# Fitting an antibody to a DUF4326 domain-containing protein

This site on a DUF4326 domain-containing protein poses a problem of mixed chemistry. Arginines and acidic side chains lie among prolines and aromatic rings, so a binder must accommodate both kinds of charge while fitting against nonpolar surfaces. All structures and binding outcomes here are computed, and experiments might disagree.

The target sequence: MTTTKPRLLNARKVGRPNGPVYIGRPSEWGNPFEAGRDGTRDEVIDKFEEWFRSDPDRVARARRLLRGKDLLCWCAPKRCHGEVLLRIANEE

The starting antibody Fv: VH: QVQLVQSGAEVKKPGASVKVSCKASGYTFLDYFLNWMRQAPGQGLEWMGWIMTRHRFPTYADKFQGRVTFTLDTSISTAYMELSRLRSDDTAVYYCAREDLVGNIFIPSNIWGQGTLVTVSS VL: DVVMTQSPLSLPVTLGQPASISCRSSQSLLDDDGDTFLHWYLQKPGQSPQLLIYEISNRLSGVPDRFSGSGSGTDFTLKISRVEAEDVGVYYCMQDNSYRGTFGQGTKLEIK

This is the structural model for those sequences.
Amino acid sequence: MTTTKPRLLNARKVGRPNGPVYIGRPSEWGNPFEAGRDGTRDEVIDKFEEWFRSDPDRVARARRLLRGKDLLCWCAPKRCHGEVLLRIANEE
Amino acid sequence: QVQLVQSGAEVKKPGASVKVSCKASGYTFLDYFLNWMRQAPGQGLEWMGWIMTRHRFPTYADKFQGRVTFTLDTSISTAYMELSRLRSDDTAVYYCAREDLVGNIFIPSNIWGQGTLVTVSS
Amino acid sequence: DVVMTQSPLSLPVTLGQPASISCRSSQSLLDDDGDTFLHWYLQKPGQSPQLLIYEISNRLSGVPDRFSGSGSGTDFTLKISRVEAEDVGVYYCMQDNSYRGTFGQGTKLEIK
Repeated sequence: MTTTKPRLLNARKVGRPNGPVYIGRPSEWGNPFEAGRDGTRDEVIDKFEEWFRSDPDRVARARRLLRGKDLLCWCAPKRCHGEVLLRIANEE
Repeated sequence: QVQLVQSGAEVKKPGASVKVSCKASGYTFLDYFLNWMRQAPGQGLEWMGWIMTRHRFPTYADKFQGRVTFTLDTSISTAYMELSRLRSDDTAVYYCAREDLVGNIFIPSNIWGQGTLVTVSS
Repeated sequence: DVVMTQSPLSLPVTLGQPASISCRSSQSLLDDDGDTFLHWYLQKPGQSPQLLIYEISNRLSGVPDRFSGSGSGTDFTLKISRVEAEDVGVYYCMQDNSYRGTFGQGTKLEIK
């Protein structure tokens, strides 16, 4: 039996395989805050986490749909909102 | 079948507001974003913004920031675009359009409403 | 905002001949992650716009293979290898890098 810790994958490196959930815009998992316009890169990621966690239904949906799944973006390994989603989906 | 059906043509005076509706059918309304575009007579297409339907979170093009509002009535699967303080150069056909995400492939707006002509004249 | 400039604005073509439409952006559309969100739409007379090609060169399902897209950076091209009567309409390039879209001014393709 093999267990694999869920990861944040870059679509340029792995393509678009079945299984991973795409989390960029315009999916529902996209970050609505824009670097520059809404702050620095780090600030918009922090805004995303605060906003996402402010609605229990968003958190519950992420745990239901994303838990245990690899997430697919274009930004890894740069820090991005996918790190927030991984944490929210897989925490107790 | 997936459809976006818009409200009928409107004639408005300068300074008034207009609210265009976009009724969705054939799919789960909250699973997809909606974009709003317009096209002035004899002119090209212009993007006005979009709304994350599940989160009721709009993004507006800079040109329209402060004059446009996107809202939803989820009980009837309907989106609204309201444009205020109308002027003659707001005369245009207004469109809503839906994006797709097929598997892991993003497909930009490829399902469009039929358009709503808004005429602003004194 | 990113300005998209198309040329030509009017394109009369003989049936069966190739057509080529150019689109230029005011800044590079190659994003930090190596993606370019440049798309092509066709608006046939009396219709809403329809998507033809997304992300430079990917044809939407049902779009004939005589349509092809290419380019990079600031310069992009839509080609029709053999123009048919059903291809008449206005072609738009559109970018939505950062998800704030802008359209080119359109190229009207007509059969001469």

Antibody residues carry VH or VL and are numbered sequentially along each chain; residues without a chain label are the target's. Each trial alters the working design, the best so far.

## 1. VH F57I

VH F57, in CDR-H2, rests against the target's P32, F33 and W51. Is VH F57I predicted to bind better, worse or the same?

Far worse. The variant has no reliable modelled pose. A short, branched isoleucine probably cannot replace a flat ring against this patch, and phenylalanine stays.

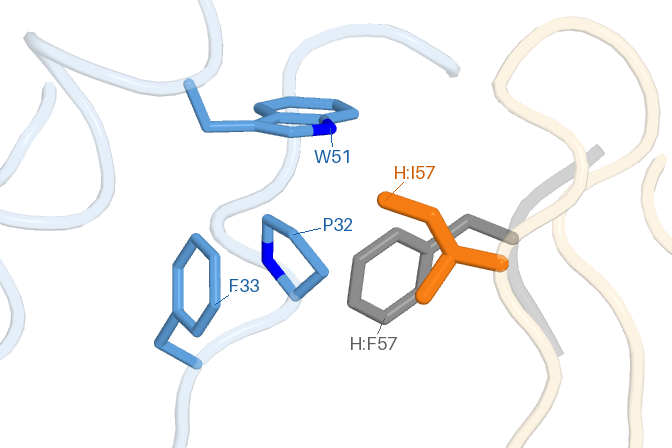
VH F57I on the earlier pose, with the old side chain gray, the new one orange and target P32, F33 and W51 blue. In every panel, a dashed line is a polar contact in that particular model; the discussion ignores those that don't recur across predictions.

## 2. VL R100Q

VL R100, in CDR-L3, forms a salt bridge with E34 and lies against the like-charged R37. Does VL R100Q undermine the working design?

Yes, predicted binding weakens, so arginine stays. Glutamine still touches R37, but losing the E34 bridge apparently outweighs any relief from repulsion.

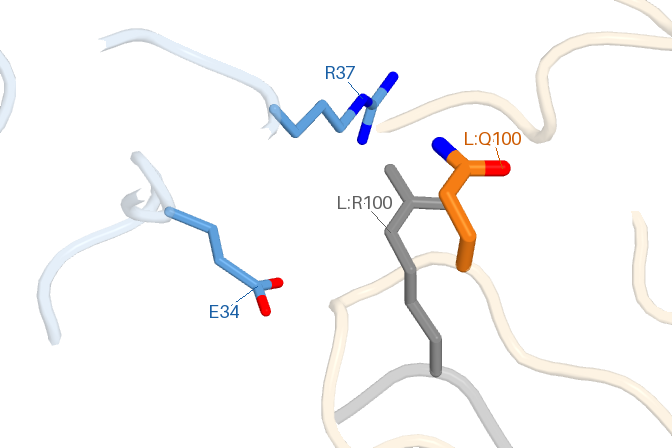
VL R100Q with target E34 and R37.

## 3. VH E99R, VH F106P and VL S98G

In CDR-H3, VH E99 and VH F106 both contact P26, while VL S98 in CDR-L3 grazes E34. Do VH E99R, VH F106P and VL S98G together affect binding?

They seem to: predicted binding improves, and all three enter the working design. VH R99 contacts P26, VH P106 meets Y22 and P26, and VL G98 brushes R25. Nearby, VH I105 gains Y22 and L72, while VH N104 leaves R16. The heavy-chain loop may sit better, but no single change can be credited.

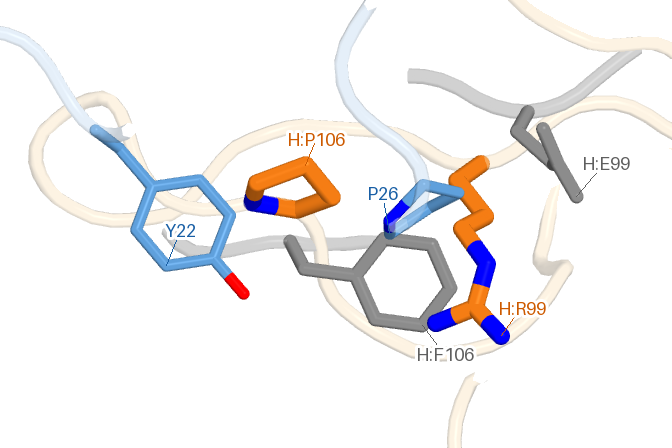
VH F106P and VH E99R with target Y22 and P26.

## 4. VL G98Y

VL G98 only just reaches R25. How would binding shift with VL G98Y?

It is predicted to weaken sharply, with no dependable pose. A position that accommodates serine or glycine may lack room for a ring. Glycine stays.

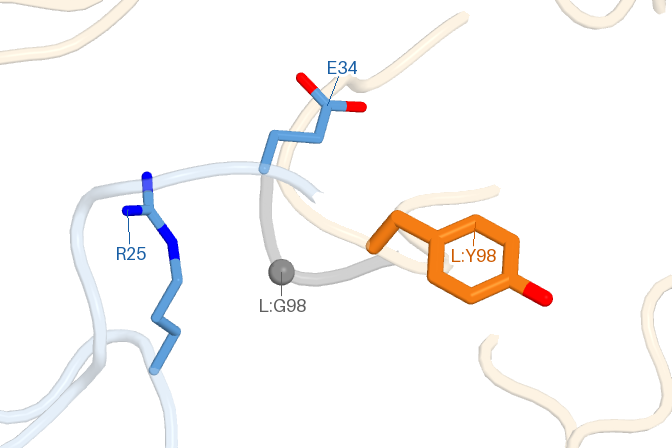
VL G98Y on the earlier pose, with target R25 and E34.

## 5. VL E55D

VL E55, in CDR-L2, makes a salt bridge with R16. Is VL E55D better, worse or the same for binding?

Worse, by prediction, so glutamate stays. Aspartate holds no steady contact, probably because it is one carbon too short. Contacts also lapse elsewhere, at R12, P26 and R37.

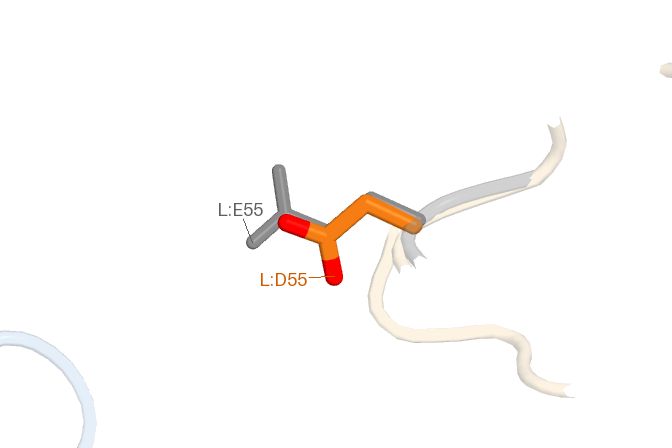
VL E55D, with the old binder laid onto the new pose.

## 6. VL D33V, VL F37H and VL Y99W

In CDR-L1, VL D33 pairs with R41 and K78, touches W74 and C75, and bonds through its backbone to R12; VL F37 contacts W74. In CDR-L3, VL Y99 meets R25, P32 and E34 and hydrogen-bonds to the N31 backbone. Do VL D33V, VL F37H and VL Y99W undermine this arrangement?

No, predicted binding keeps pace, though none is kept. Valine retains the backbone bond and touches R12 and W74, histidine makes no steady contact, and tryptophan covers R25 and P26. New packing may offset the lost salt bridges, which include that of VL E55.

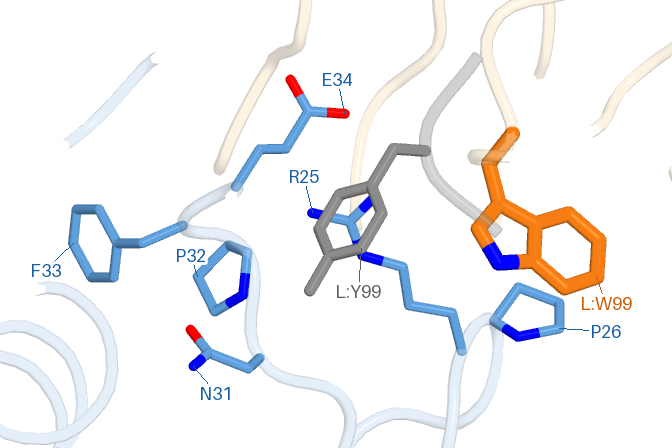
VL Y99W with target R25, P26, N31, P32, F33 and E34.

## 7. VL R100N

VL R100 still pairs with E34 beside R37. Does VL R100N affect binding?

It seems to: predicted binding falls steeply, and no convincing pose emerges. Asparagine lacks the charge, as glutamine does, and its shorter reach may explain the larger loss. Arginine stays.

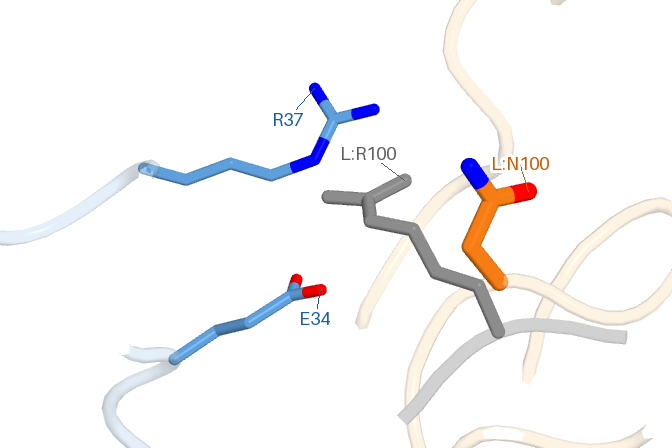
VL R100N on the earlier pose, with target E34 and R37.

## 8. VH F57Y

VH F57 now lies against P32 and W51. How would binding shift with VH F57Y?

It is expected to hold steady, and the change is not kept. Tyrosine contacts only P32, while VH H55 gains a hydrogen bond to R58. Preserving the ring probably explains why tyrosine fares better than isoleucine.

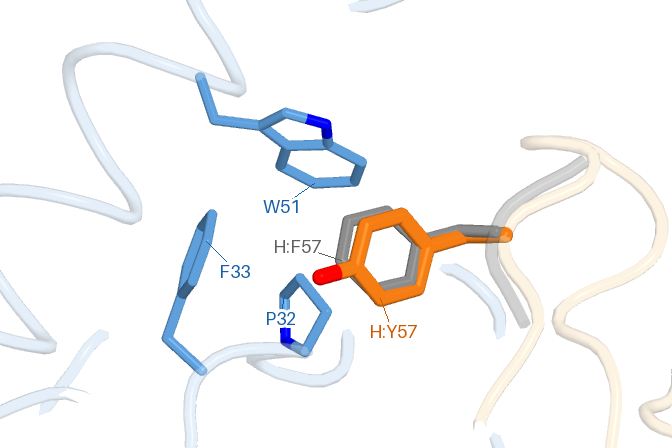
VH F57Y with target P32, F33 and W51.

## 9. VH S109M

VH S109, in CDR-H3, has no lasting contact with the target. Is VH S109M better, worse or the same?

About the same in predicted binding, so serine stays. Methionine does not engage the target either, which may explain the indifference, although some packing on E28 and L72 disappears elsewhere.

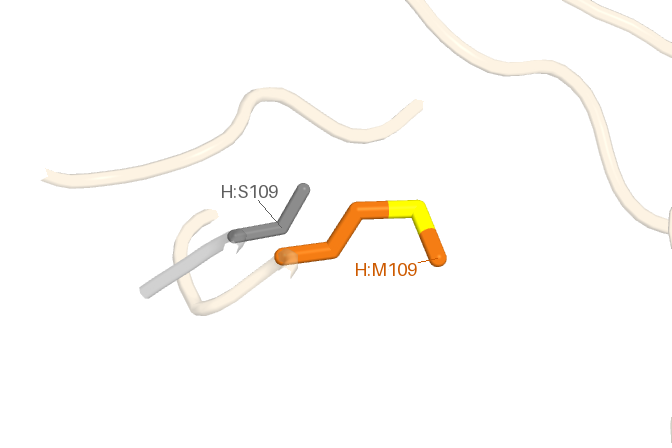
A close view of VH S109M.

## 10. VH D31N

VH D31, in CDR-H1, bridges to R61 but sits near the like-charged E28. Does VH D31N set the working design back?

No, modelled binding stays level, and aspartate remains. Asparagine merely skims both residues, so removing an attraction and a repulsion together may cancel out.

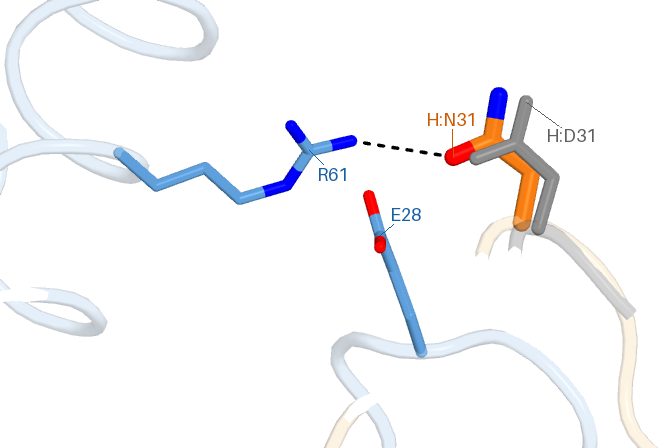
VH D31N with target E28 and R61.

## 11. VH R54E

VH R54, in CDR-H2, forms a salt bridge with E28 and leans against the like-charged R61. Does VH R54E affect binding?

Apparently so: predicted binding is far weaker, and the variant cannot be placed with confidence. Glutamate might pair with R61, but repulsion from E28 plausibly dominates. Arginine stays.

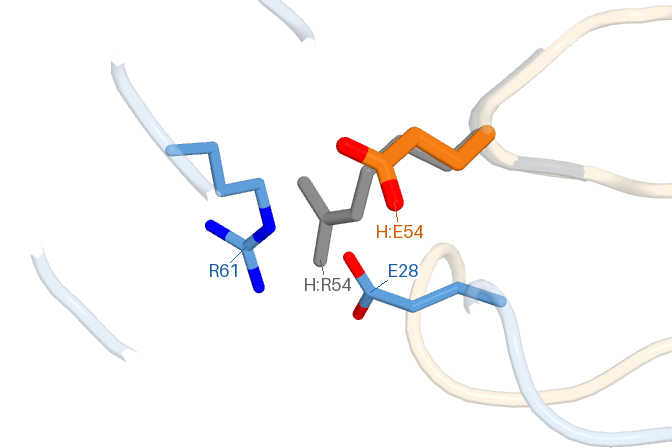
VH R54E on the earlier pose, with target E28 and R61.

## 12. VH R54W

With VH R54 still meeting E28 and R61, how would binding shift with VH R54W?

Hardly at all, by prediction, so arginine remains. Tryptophan spreads across D57, R58 and R61, and VL D32 gains a salt bridge with K78. The broad ring may make up for the missing E28 bridge without bringing in a negative charge.

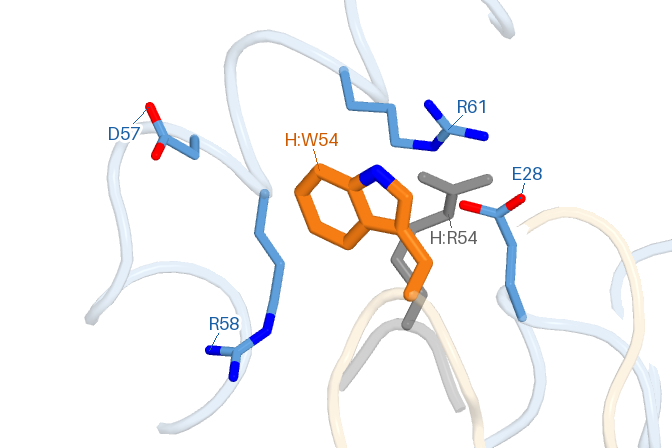
VH R54W with target E28, D57, R58 and R61.

## 13. VH F33S

VH F33, in CDR-H1, presses against P26, S27 and E28. Is VH F33S predicted to bind better, worse or the same?

Better, and it joins the working design. Serine only grazes P26, so contacts alone do not explain the gain. The ring may crowd this target loop.

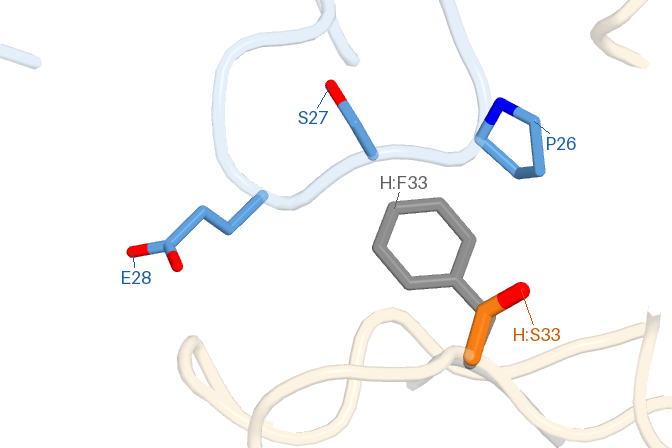
VH F33S with target P26, S27 and E28.

## 14. VL D35Y

VL D35, in CDR-L1, makes a salt bridge with R12 and touches W74. Does VL D35Y undermine what the working design does well?

No, it builds on it, improving predicted binding, and is carried forward. Tyrosine gives up the bridge but stays against W74. The VL G34 backbone takes over a hydrogen bond to R12 from VL D33, which also leaves W74. An aromatic ring probably suits the tryptophan better than a carboxylate does.

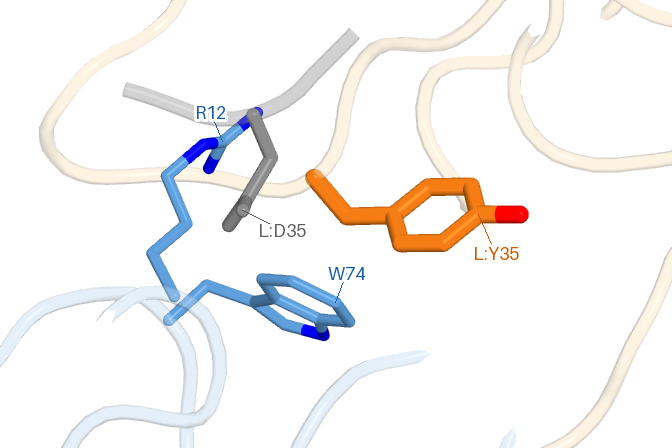
VL D35Y with target R12 and W74, the old binder laid onto the new pose.

## 15. VH F57W, VL D33V and VL E55W

VH F57 contacts P32, F33 and W51. VL D33 bridges to R41 and K78 and touches C75, while VL E55 pairs with R16. Do VH F57W, VL D33V and VL E55W together affect binding?

They appear to: computed binding weakens, and none is kept. VH W57 holds the same patch, VL V33 makes only glancing contacts, and VL W55 meets W74. Lost salt bridges are a plausible cause, but trial 6 tolerates the same losses, and no change is isolated here.

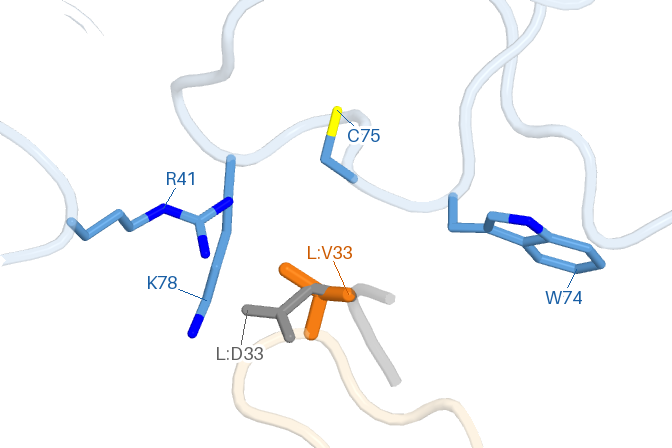
VL D33V with target R41, W74, C75 and K78.

## 16. VH V102Q

VH V102, in CDR-H3, hydrogen-bonds to R16 through its backbone. How would binding shift with VH V102Q?

No real shift is predicted, and valine stays. Glutamine has no stable contact, and VH I105 loses W74, suggesting that neither lost interaction is essential.

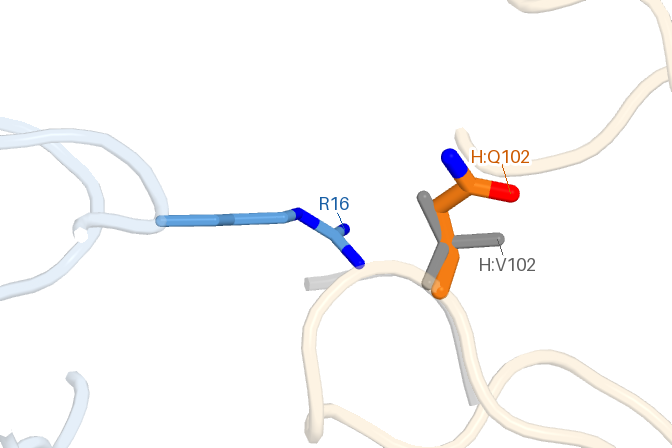
VH V102Q with target R16.

## 17. VH S33A

VH S33 lightly brushes P26. Is VH S33A better, worse or the same?

Predicted binding is about the same, so serine stays. Alanine packs against P26, while VH I105 loses W74 and gains a backbone hydrogen bond to R16. Small size, more than the hydroxyl, seems to be what matters here.

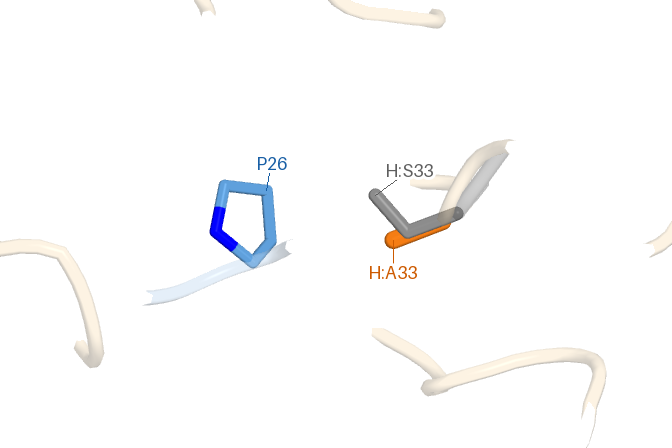
VH S33A with target P26.

## 18. VL Y54G

VL Y54, a framework residue, scarcely reaches R16. Does VL Y54G undermine the working design?

No, it is predicted to keep pace, though it is not adopted. Glycine makes no steady contact. CDR-H3 loses contacts with R16, Y22 and L72, perhaps balanced by new hydrogen bonds from VL Y99 to R25 and the target's F33 backbone.

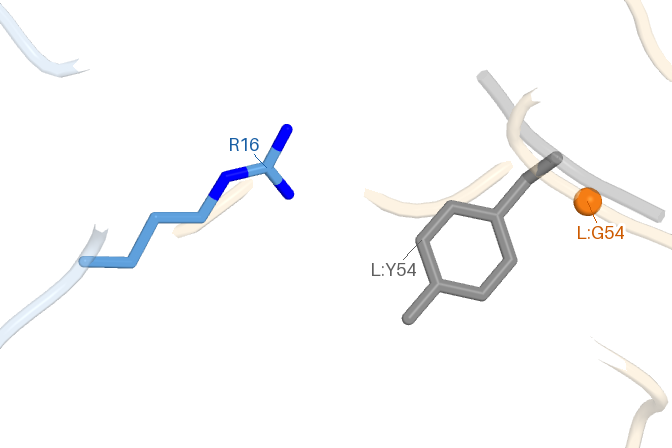
VL Y54G with target R16.

## Which design ranks best?

The working design from trial 14 does. It carries VH F33S, VH E99R, VH F106P, VL D35Y and VL S98G, and is predicted to bind far better than the start, with a confidently modelled interface.

Its sequence: VH: QVQLVQSGAEVKKPGASVKVSCKASGYTFLDYSLNWMRQAPGQGLEWMGWIMTRHRFPTYADKFQGRVTFTLDTSISTAYMELSRLRSDDTAVYYCARRDLVGNIPIPSNIWGQGTLVTVSS VL: DVVMTQSPLSLPVTLGQPASISCRSSQSLLDDDGYTFLHWYLQKPGQSPQLLIYEISNRLSGVPDRFSGSGSGTDFTLKISRVEAEDVGVYYCMQDNGYRGTFGQGTKLEIK

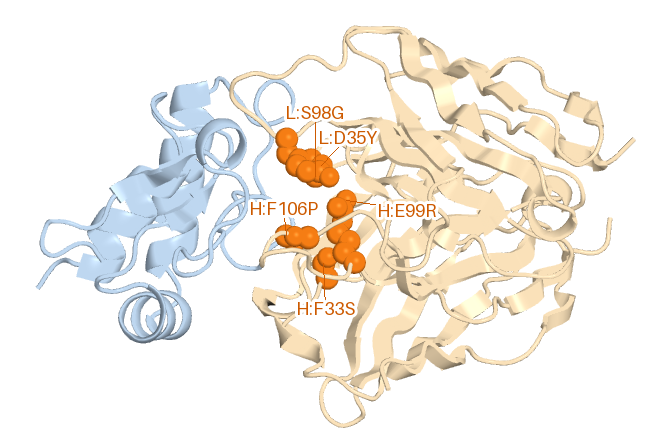
The final complex, with the target pale blue, the binder pale orange and side chains that differ from the start as orange spheres.

## What does this target want from a binder?

The predictions favor aromatic rings beside the target's tryptophans: phenylalanine or tyrosine at VH 57, by P32 and W51, and tyrosine at VL 35, against W74. VH I105 and VH P106 add nonpolar packing around Y22, although the proline's benefit is seen only together with VH R99 and VL G98.

They also favor charged side chains with enough reach: arginine at VL 100 for E34, and glutamate at VL 55 for R16. VH 54 can use either arginine for a salt bridge or tryptophan for packing. Near R25 and P26, small residues fare best, with serine or alanine at VH 33 and glycine at VL 98.

The predictions argue against bulky rings at those two positions, isoleucine at VH 57, glutamate at VH 54, neutral amides at VL 100 and a shorter acid at VL 55.